Single replacements in a minibinder against a bacterial peroxiredoxin

The starting design was a 76-residue minibinder that laid its first strand alongside a strand of its target, a thioredoxin-dependent peroxiredoxin from Actinomycetota. The structures and outcomes reported here are computed predictions, plausible but untested by experiment.

Target sequence: MARLDNGQSFPTLQVPRTGGGTLRLPDELAGHYGVVLIYRGAWCPYCNAQLAAFQRAADTLAALDVRVAALSVDDEPTTQALVDKHHLAYPVGHSADATHVATATGAYVNDEPRHLQSTGFVLAPDGTILTAVYSSGAIGRLVPDDVAGLVRYLRSKNGDGSTAQA

Starting binder sequence: GKVSLKDAVKDYKKKGINPSIRRYIAKNNIPQVENVEDYKDYDLEIVEIRQLDKKYKLILILDKDGNIILYQLRKI

Co-folded model of the target and the binder:
Amino acid sequence: MARLDNGQSFPTLQVPRTGGGTLRLPDELAGHYGVVLIYRGAWCPYCNAQLAAFQRAADTLAALDVRVAALSVDDEPTTQALVDKHHLAYPVGHSADATHVATATGAYVNDEPRHLQSTGFVLAPDGTILTAVYSSGAIGRLVPDDVAGLVRYLRSKNGDGSTAQA
Amino acid sequence: GKVSLKDAVKDYKKKGINPSIRRYIAKNNIPQVENVEDYKDYDLEIVEIRQLDKKYKLILILDKDGNIILYQLRKI
């Protein structure tokens, strides 16, 4: 599977949205710095910790104009339970096709049980990929402090605005 | 000493995960390998980090406990 390069546009990806409707990436995050969290499933303790940590960081990330979306292969009831357990306020997609997501993003796939491995992206407001973390296993993953640090750096370098250079 | 991705992230300062991890690798003398594919093993985890520096990516090999045991800095 081909990895996505920094500087290219994040591909269009659609999955059912928990609570109804469709999660459309990168559009859901457009106009803001974006975080896309592809996670292994509700059964994974590292994924539970990651999703909860991004929720605990919500005010810090919002102050930096960062928005979060997450997705996995889990079905809707499993995903809804995870959202309720951690009081997640950001959109969480469910029922992703592991093959389709892996083809689009280069994420690792585990065959049995079938799931996507942890994969994280930070996007510019225009959907351009700024950084990516690919993991073949349970532990390596994007965390909120790394996102906050990166975005603070970029904002200081670019003069504090959401204004793109014309 | 023991090096993990979690510990390396705690050392992050202001340039994202990559600068802190590079400092941590240097301080702990983590070996660079020529080809991380030679070290694929069911018990090891490969983490690839693509940072703002579009010229290079950082590849980490983790043990079962999440300790960084090997790395590669590879041109994209």

The backbones of binder residues I46, E48 and R50 formed hydrogen bonds with those of target residues S136, Y134 and A132, respectively. Near one end of this pairing, the binder's E45 reached into the target loop running from S136 to G140. Near the other, E48 and R50 formed salt bridges with the target's R3 and D5. The binder's L52 rested against the target helix bearing L150, Y153 and L154, and its L62 lay against the target's I139.

Each mutant carried one replacement and was compared with the incumbent, the best design up to that point. A mutant that ranked higher became the new incumbent, and otherwise its replacement was dropped.

The first mutant, I17K, ranked about level with the starting design. I17, in a binder loop, had leaned against the target's D146. A lysine might have paired with that acidic side chain, but it made no lasting contact with the target. Neither the lost contact nor the added charge seemed to matter much.

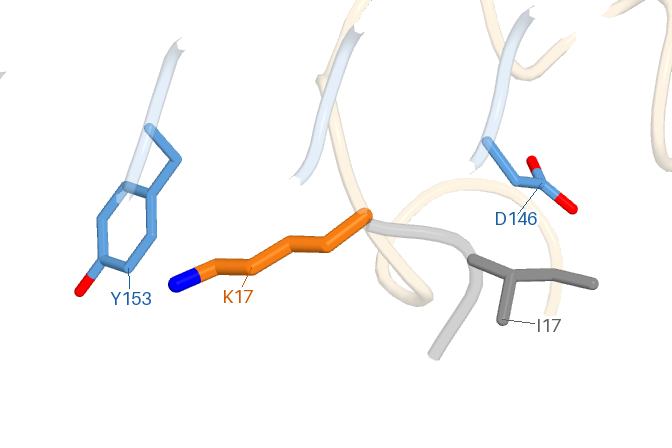
I17K near target residues D146 and Y153, with the old side chain in gray, the new one in orange and the target's residues in blue. Here and below, any dashes link polar atoms that lie close in one sampled model; the text goes by what most predictions agree on, which may be fewer bonds.

E45D, in the binder's first strand, had a neutral predicted effect. The glutamate had hydrogen-bonded to the target's S135 and to the backbone of A138, I139 and G140. Aspartate, one carbon shorter, kept most of this network and bonded to the backbone of S136 and G137 in place of A138. The binder's R50 also came close to the like-charged R3 of the target. Backbone NH groups in a loop can cradle a carboxylate, which may be why either acid served.

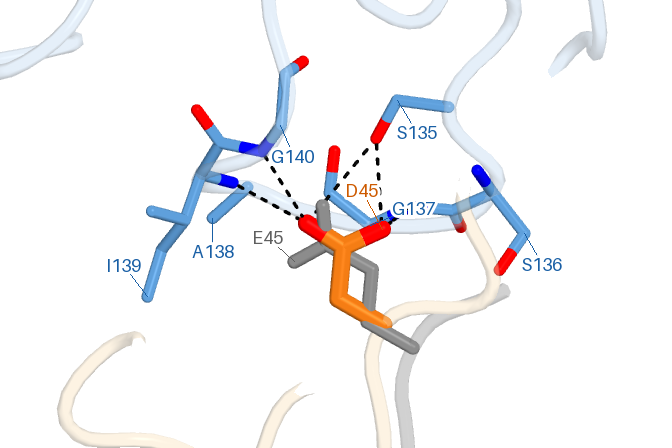
E45D beside the target segment from S135 to G140.

With L52I, the ranking hardly moved. The leucine, in the loop after the binder's first strand, had nestled against the target's L150, Y153 and L154. Isoleucine, which branches closer to the backbone, left those residues for the target's L130, touching it and forming a backbone hydrogen bond with it. The exchange appears to have been roughly even.

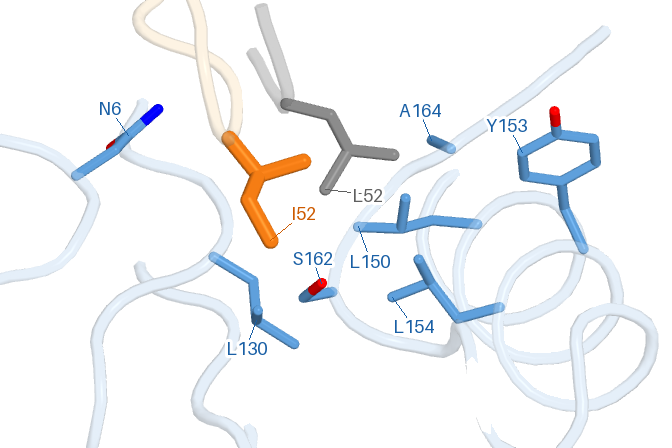
L52I with target residues N6, L130, L150, Y153 and L154 among those drawn.

Shortening the binder's C-terminal residue with I76V made no appreciable difference to the rank. The isoleucine had only grazed the target's D5, and the valine lost even that. So faint a contact between a hydrocarbon and an acid probably had little to contribute.

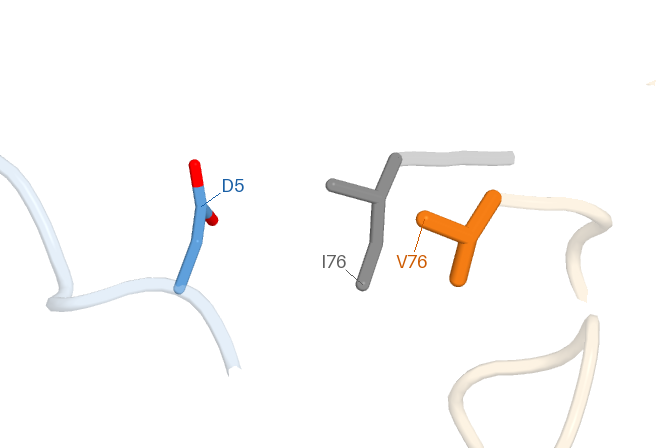
I76V and the target's D5.

Y12R, in the binder's first helix, ranked alongside the incumbent. Neither tyrosine nor arginine engaged the target consistently. Elsewhere, the binder's R50 settled against the target's A132 but also approached the positive charge of R3, with no evident net consequence.

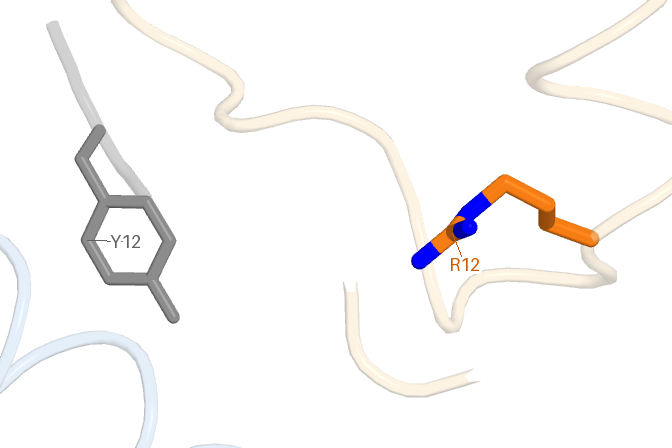
Y12R, with the old binder laid onto the new pose and no target residue close enough to draw.

The predicted effect of Y12Q, at the same position, was also neutral. Glutamine found no regular partner on the target either. An aromatic, a charged and an uncharged polar side chain had thus fared alike here, and the starting design remained the incumbent.

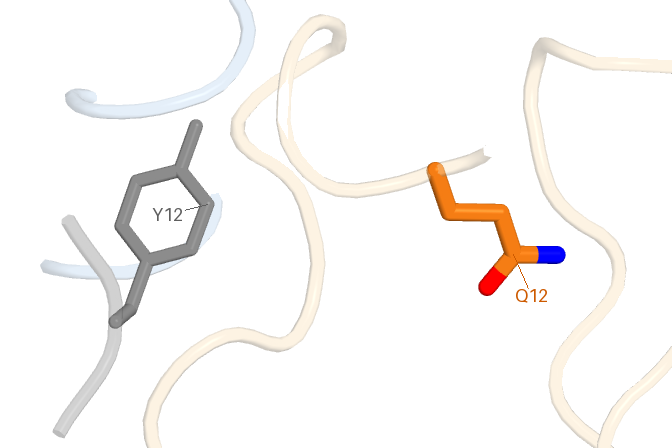
Y12Q, with the old binder superimposed on the new pose and no target residue within drawing range.

Q51L, at the end of the binder's first strand, ranked higher and became the incumbent. The glutamine's contact had been a hydrogen bond from its backbone to the target's N6. The leucine only brushed N6, L130, T131 and L150, but the binder as a whole shifted. Its L52 took over the hydrogen bond to N6, and its I21 and L60 came against the target's I139. A nonpolar side chain plausibly suits the neighborhood of L130 and L150 better than an amide does. Since the leucine's own contacts were light, however, the gain may have owed as much to the new seating.

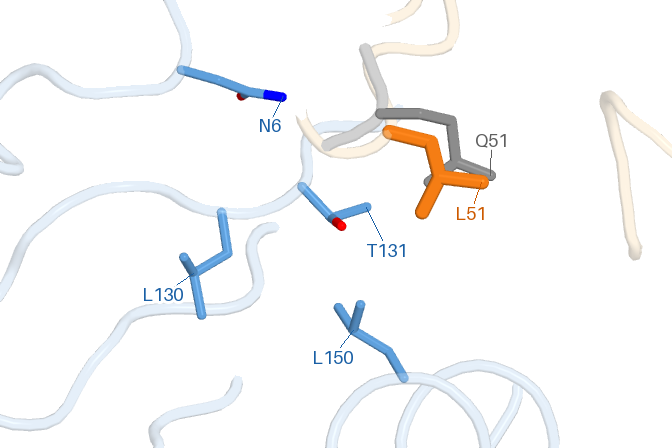
Q51L among target residues N6, L130, T131 and L150.

On this new background, D11S left the rank essentially unchanged. The position lies in the binder's first helix, and neither aspartate nor serine held a contact with the target. The binder's L52 slipped away from the target's L130, apparently at little cost.

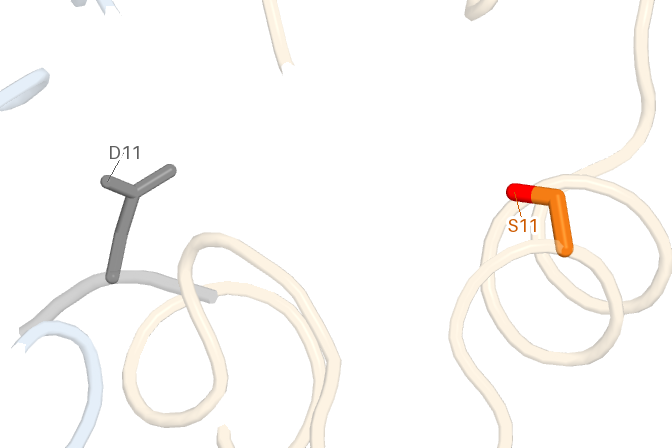
D11S, with the old binder overlaid on the new pose and no target residue near enough to show.

L51K ranked far lower than the incumbent. The leucine's light contacts gave way to a backbone hydrogen bond with the target's N6, like the one glutamine had made, and the binder shifted again. Its I21 left the target's I139, its R50 lost a hydrogen bond to the backbone of L4, and its L52 lost the bond to N6. Of the side chains tried at position 51, the nonpolar one did best, which suggests that polar groups, and especially a charge, sit poorly beside the target's L130 and L150. The leucine stayed.

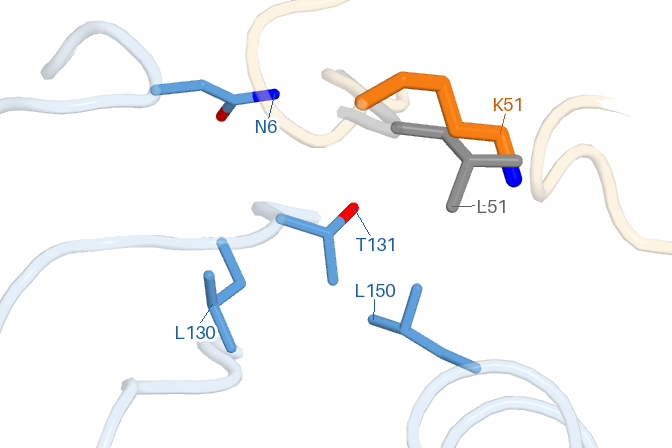
L51K with target residues N6, L130, T131 and L150.

For E45R, the predicted effect was strongly negative. The glutamate's hydrogen bonds to the target's S135 and the adjoining loop backbone all disappeared, and the arginine merely skimmed S136 and G137. A new contact between the binder's R50 and the target's A132 did not compensate. Arginine is long, positive and a hydrogen-bond donor, so it presumably could not use a site that offers donors of its own. Together with the tolerated aspartate, this pointed to the carboxylate as the feature that mattered.

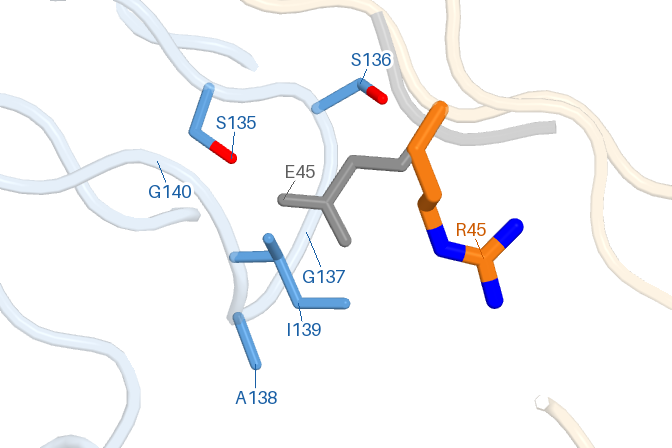
E45R beside target residues S135 through G140.

K13S ranked much the same as the incumbent. Neither the lysine nor the serine at this position in the binder's first helix interacted steadily with the target, so there was little at the interface to gain or lose.

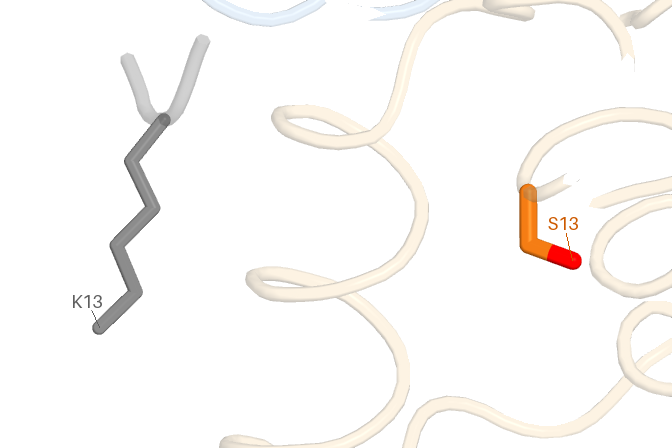
K13S, with the old binder laid onto the new pose and no target residue close enough to appear.

The mutant K55N, in the binder's second strand, also tied. In the incumbent, the lysine formed a salt bridge with the target's D5, which the uncharged asparagine did not replace. The binder's R50 lost its hydrogen bond to the backbone of the target's L4, while its E48 gained contact with R3. The salt bridge seemed dispensable, perhaps because ion pairs on a protein surface must compete with water.

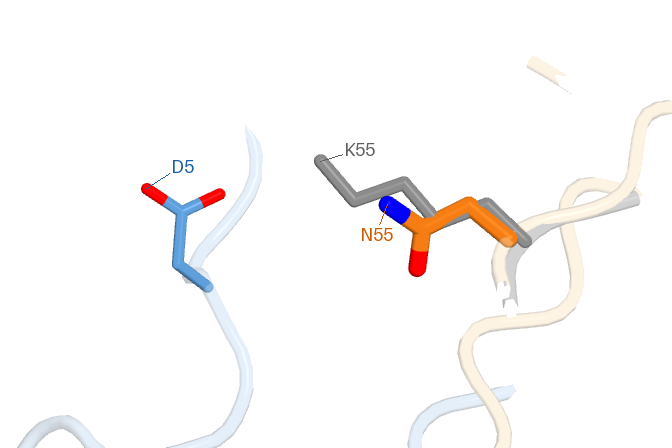
K55N and the target's D5.

I68M had no clear predicted effect. The isoleucine, in a binder loop, had sat against the target's I139, whereas the more flexible methionine did not stay in touch with the target. The binder's I21 also left I139, and its R50 drew near the target's R3. The contacts do not explain why these losses cost so little, though other binder side chains around I139 may have sufficed.

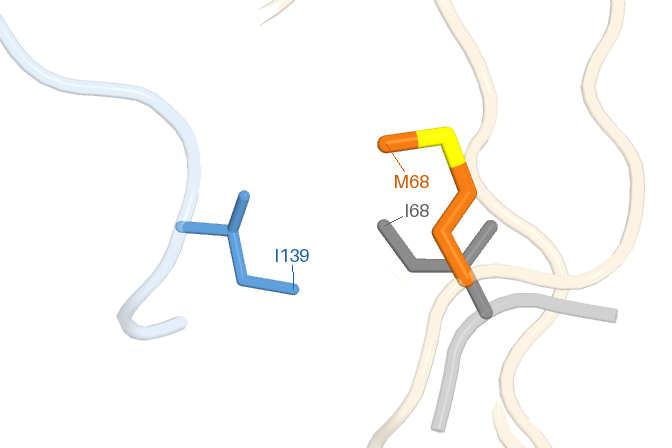
I68M next to the target's I139.

L52I, now tried in the presence of L51, again ranked level. Here the leucine had hydrogen-bonded through its backbone to the target's N6 and L130 and had touched L130, L150 and Y153. The isoleucine gave these up for a contact with L154, while the binder's L51 picked up the bond to N6 and its R50 met A132. On both backgrounds, then, isoleucine found a different hydrophobic partner without changing the outcome.

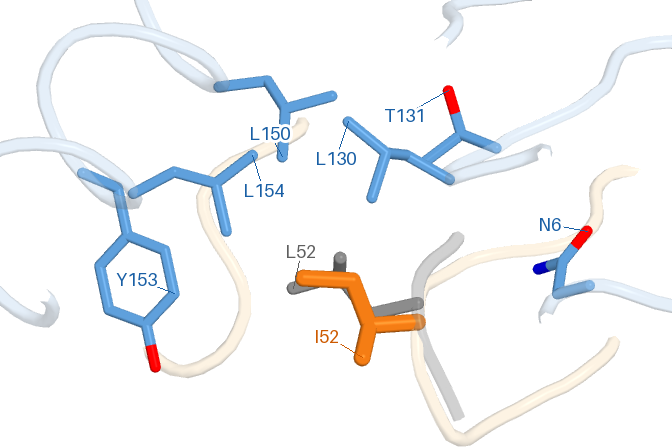
L52I with target residues N6, L130, T131, L150, Y153 and L154.

The predicted effect of K15F, in the binder's first helix, was negligible. The lysine had touched the target's Y153 in the starting design but no longer did so reliably in the incumbent. Phenylalanine reached that tyrosine, while the binder's L52 lost contact with L130. The two changes may have offset each other, and an added aromatic contact was not enough to displace the incumbent.

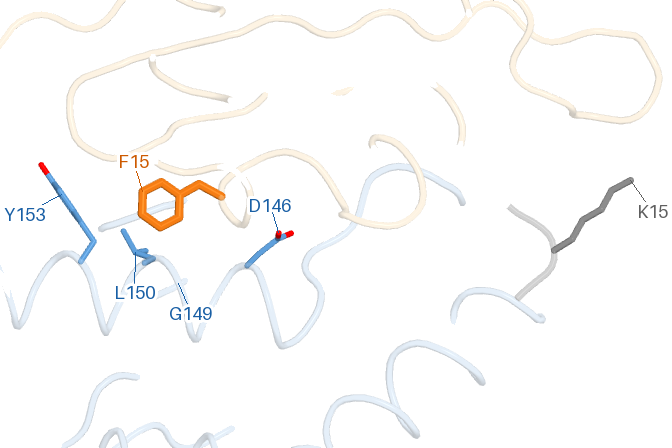
K15F near target residues D146, G149, L150 and Y153, with the old binder laid onto the new pose.

I17Q ranked higher, and it was kept. In the incumbent, the isoleucine in this binder loop no longer had a stable contact with the target, and the glutamine made none either, so the contacts do not account for the gain. Simply removing a hydrophobic side chain is a doubtful explanation, because lysine at this position had brought no benefit, albeit on the starting background.

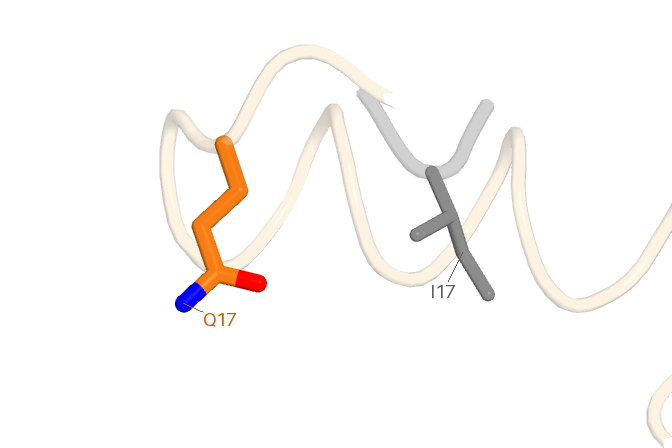
I17Q, with the old binder superimposed on the new pose and no target residue close enough to draw.

The best design overall therefore carried Q51L and I17Q. It ranked far higher than the starting design, and its interface was predicted with confidence.

Final binder sequence: GKVSLKDAVKDYKKKGQNPSIRRYIAKNNIPQVENVEDYKDYDLEIVEIRLLDKKYKLILILDKDGNIILYQLRKI

This design kept the strand pairing and the network around its E45, and its L51 now rested against the target's L150. Binder residues L5, I21, L60, L62 and I68 gathered around the target's I139. The first helix also met the target, with L5 and V9 against Y46, and Y12 against A49, although the value of these helix contacts was not tested on this background.

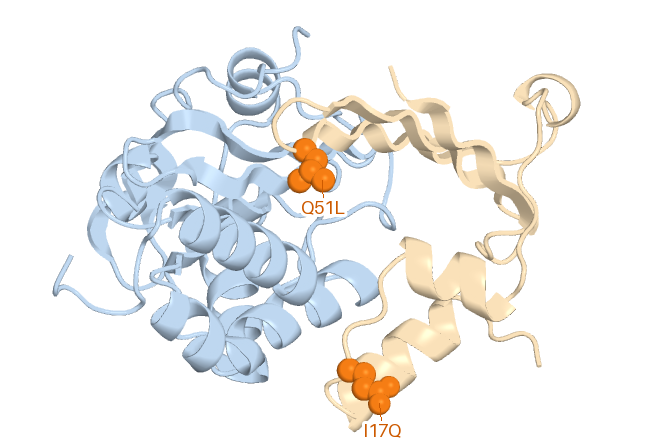
The final complex, with the target in pale blue, the binder in pale orange and the side chains that differ from the start as orange spheres.

For this target, the predictions favor a binder strand that pairs through positions 46, 48 and 50 with the target's A132 to S136 stretch, with an acid at position 45, either glutamate or aspartate, to engage S135 and the following loop. They favor leucine at binder position 51, beside the target's L150, and accept leucine or isoleucine at 52. Glutamine was preferred to isoleucine at 17, for reasons that remained unclear.

The best model also retained E48 and R50 opposite the target's R3 and D5, along with nonpolar side chains around its I139. Of these, only I68 was varied, and it tolerated methionine. Binder positions 11, 12, 13, 15, 55 and 76 were indifferent to the replacements tried. What the predictions most clearly advise against is a long, positively charged side chain at 45 or 51, where arginine and lysine, respectively, ranked far lower.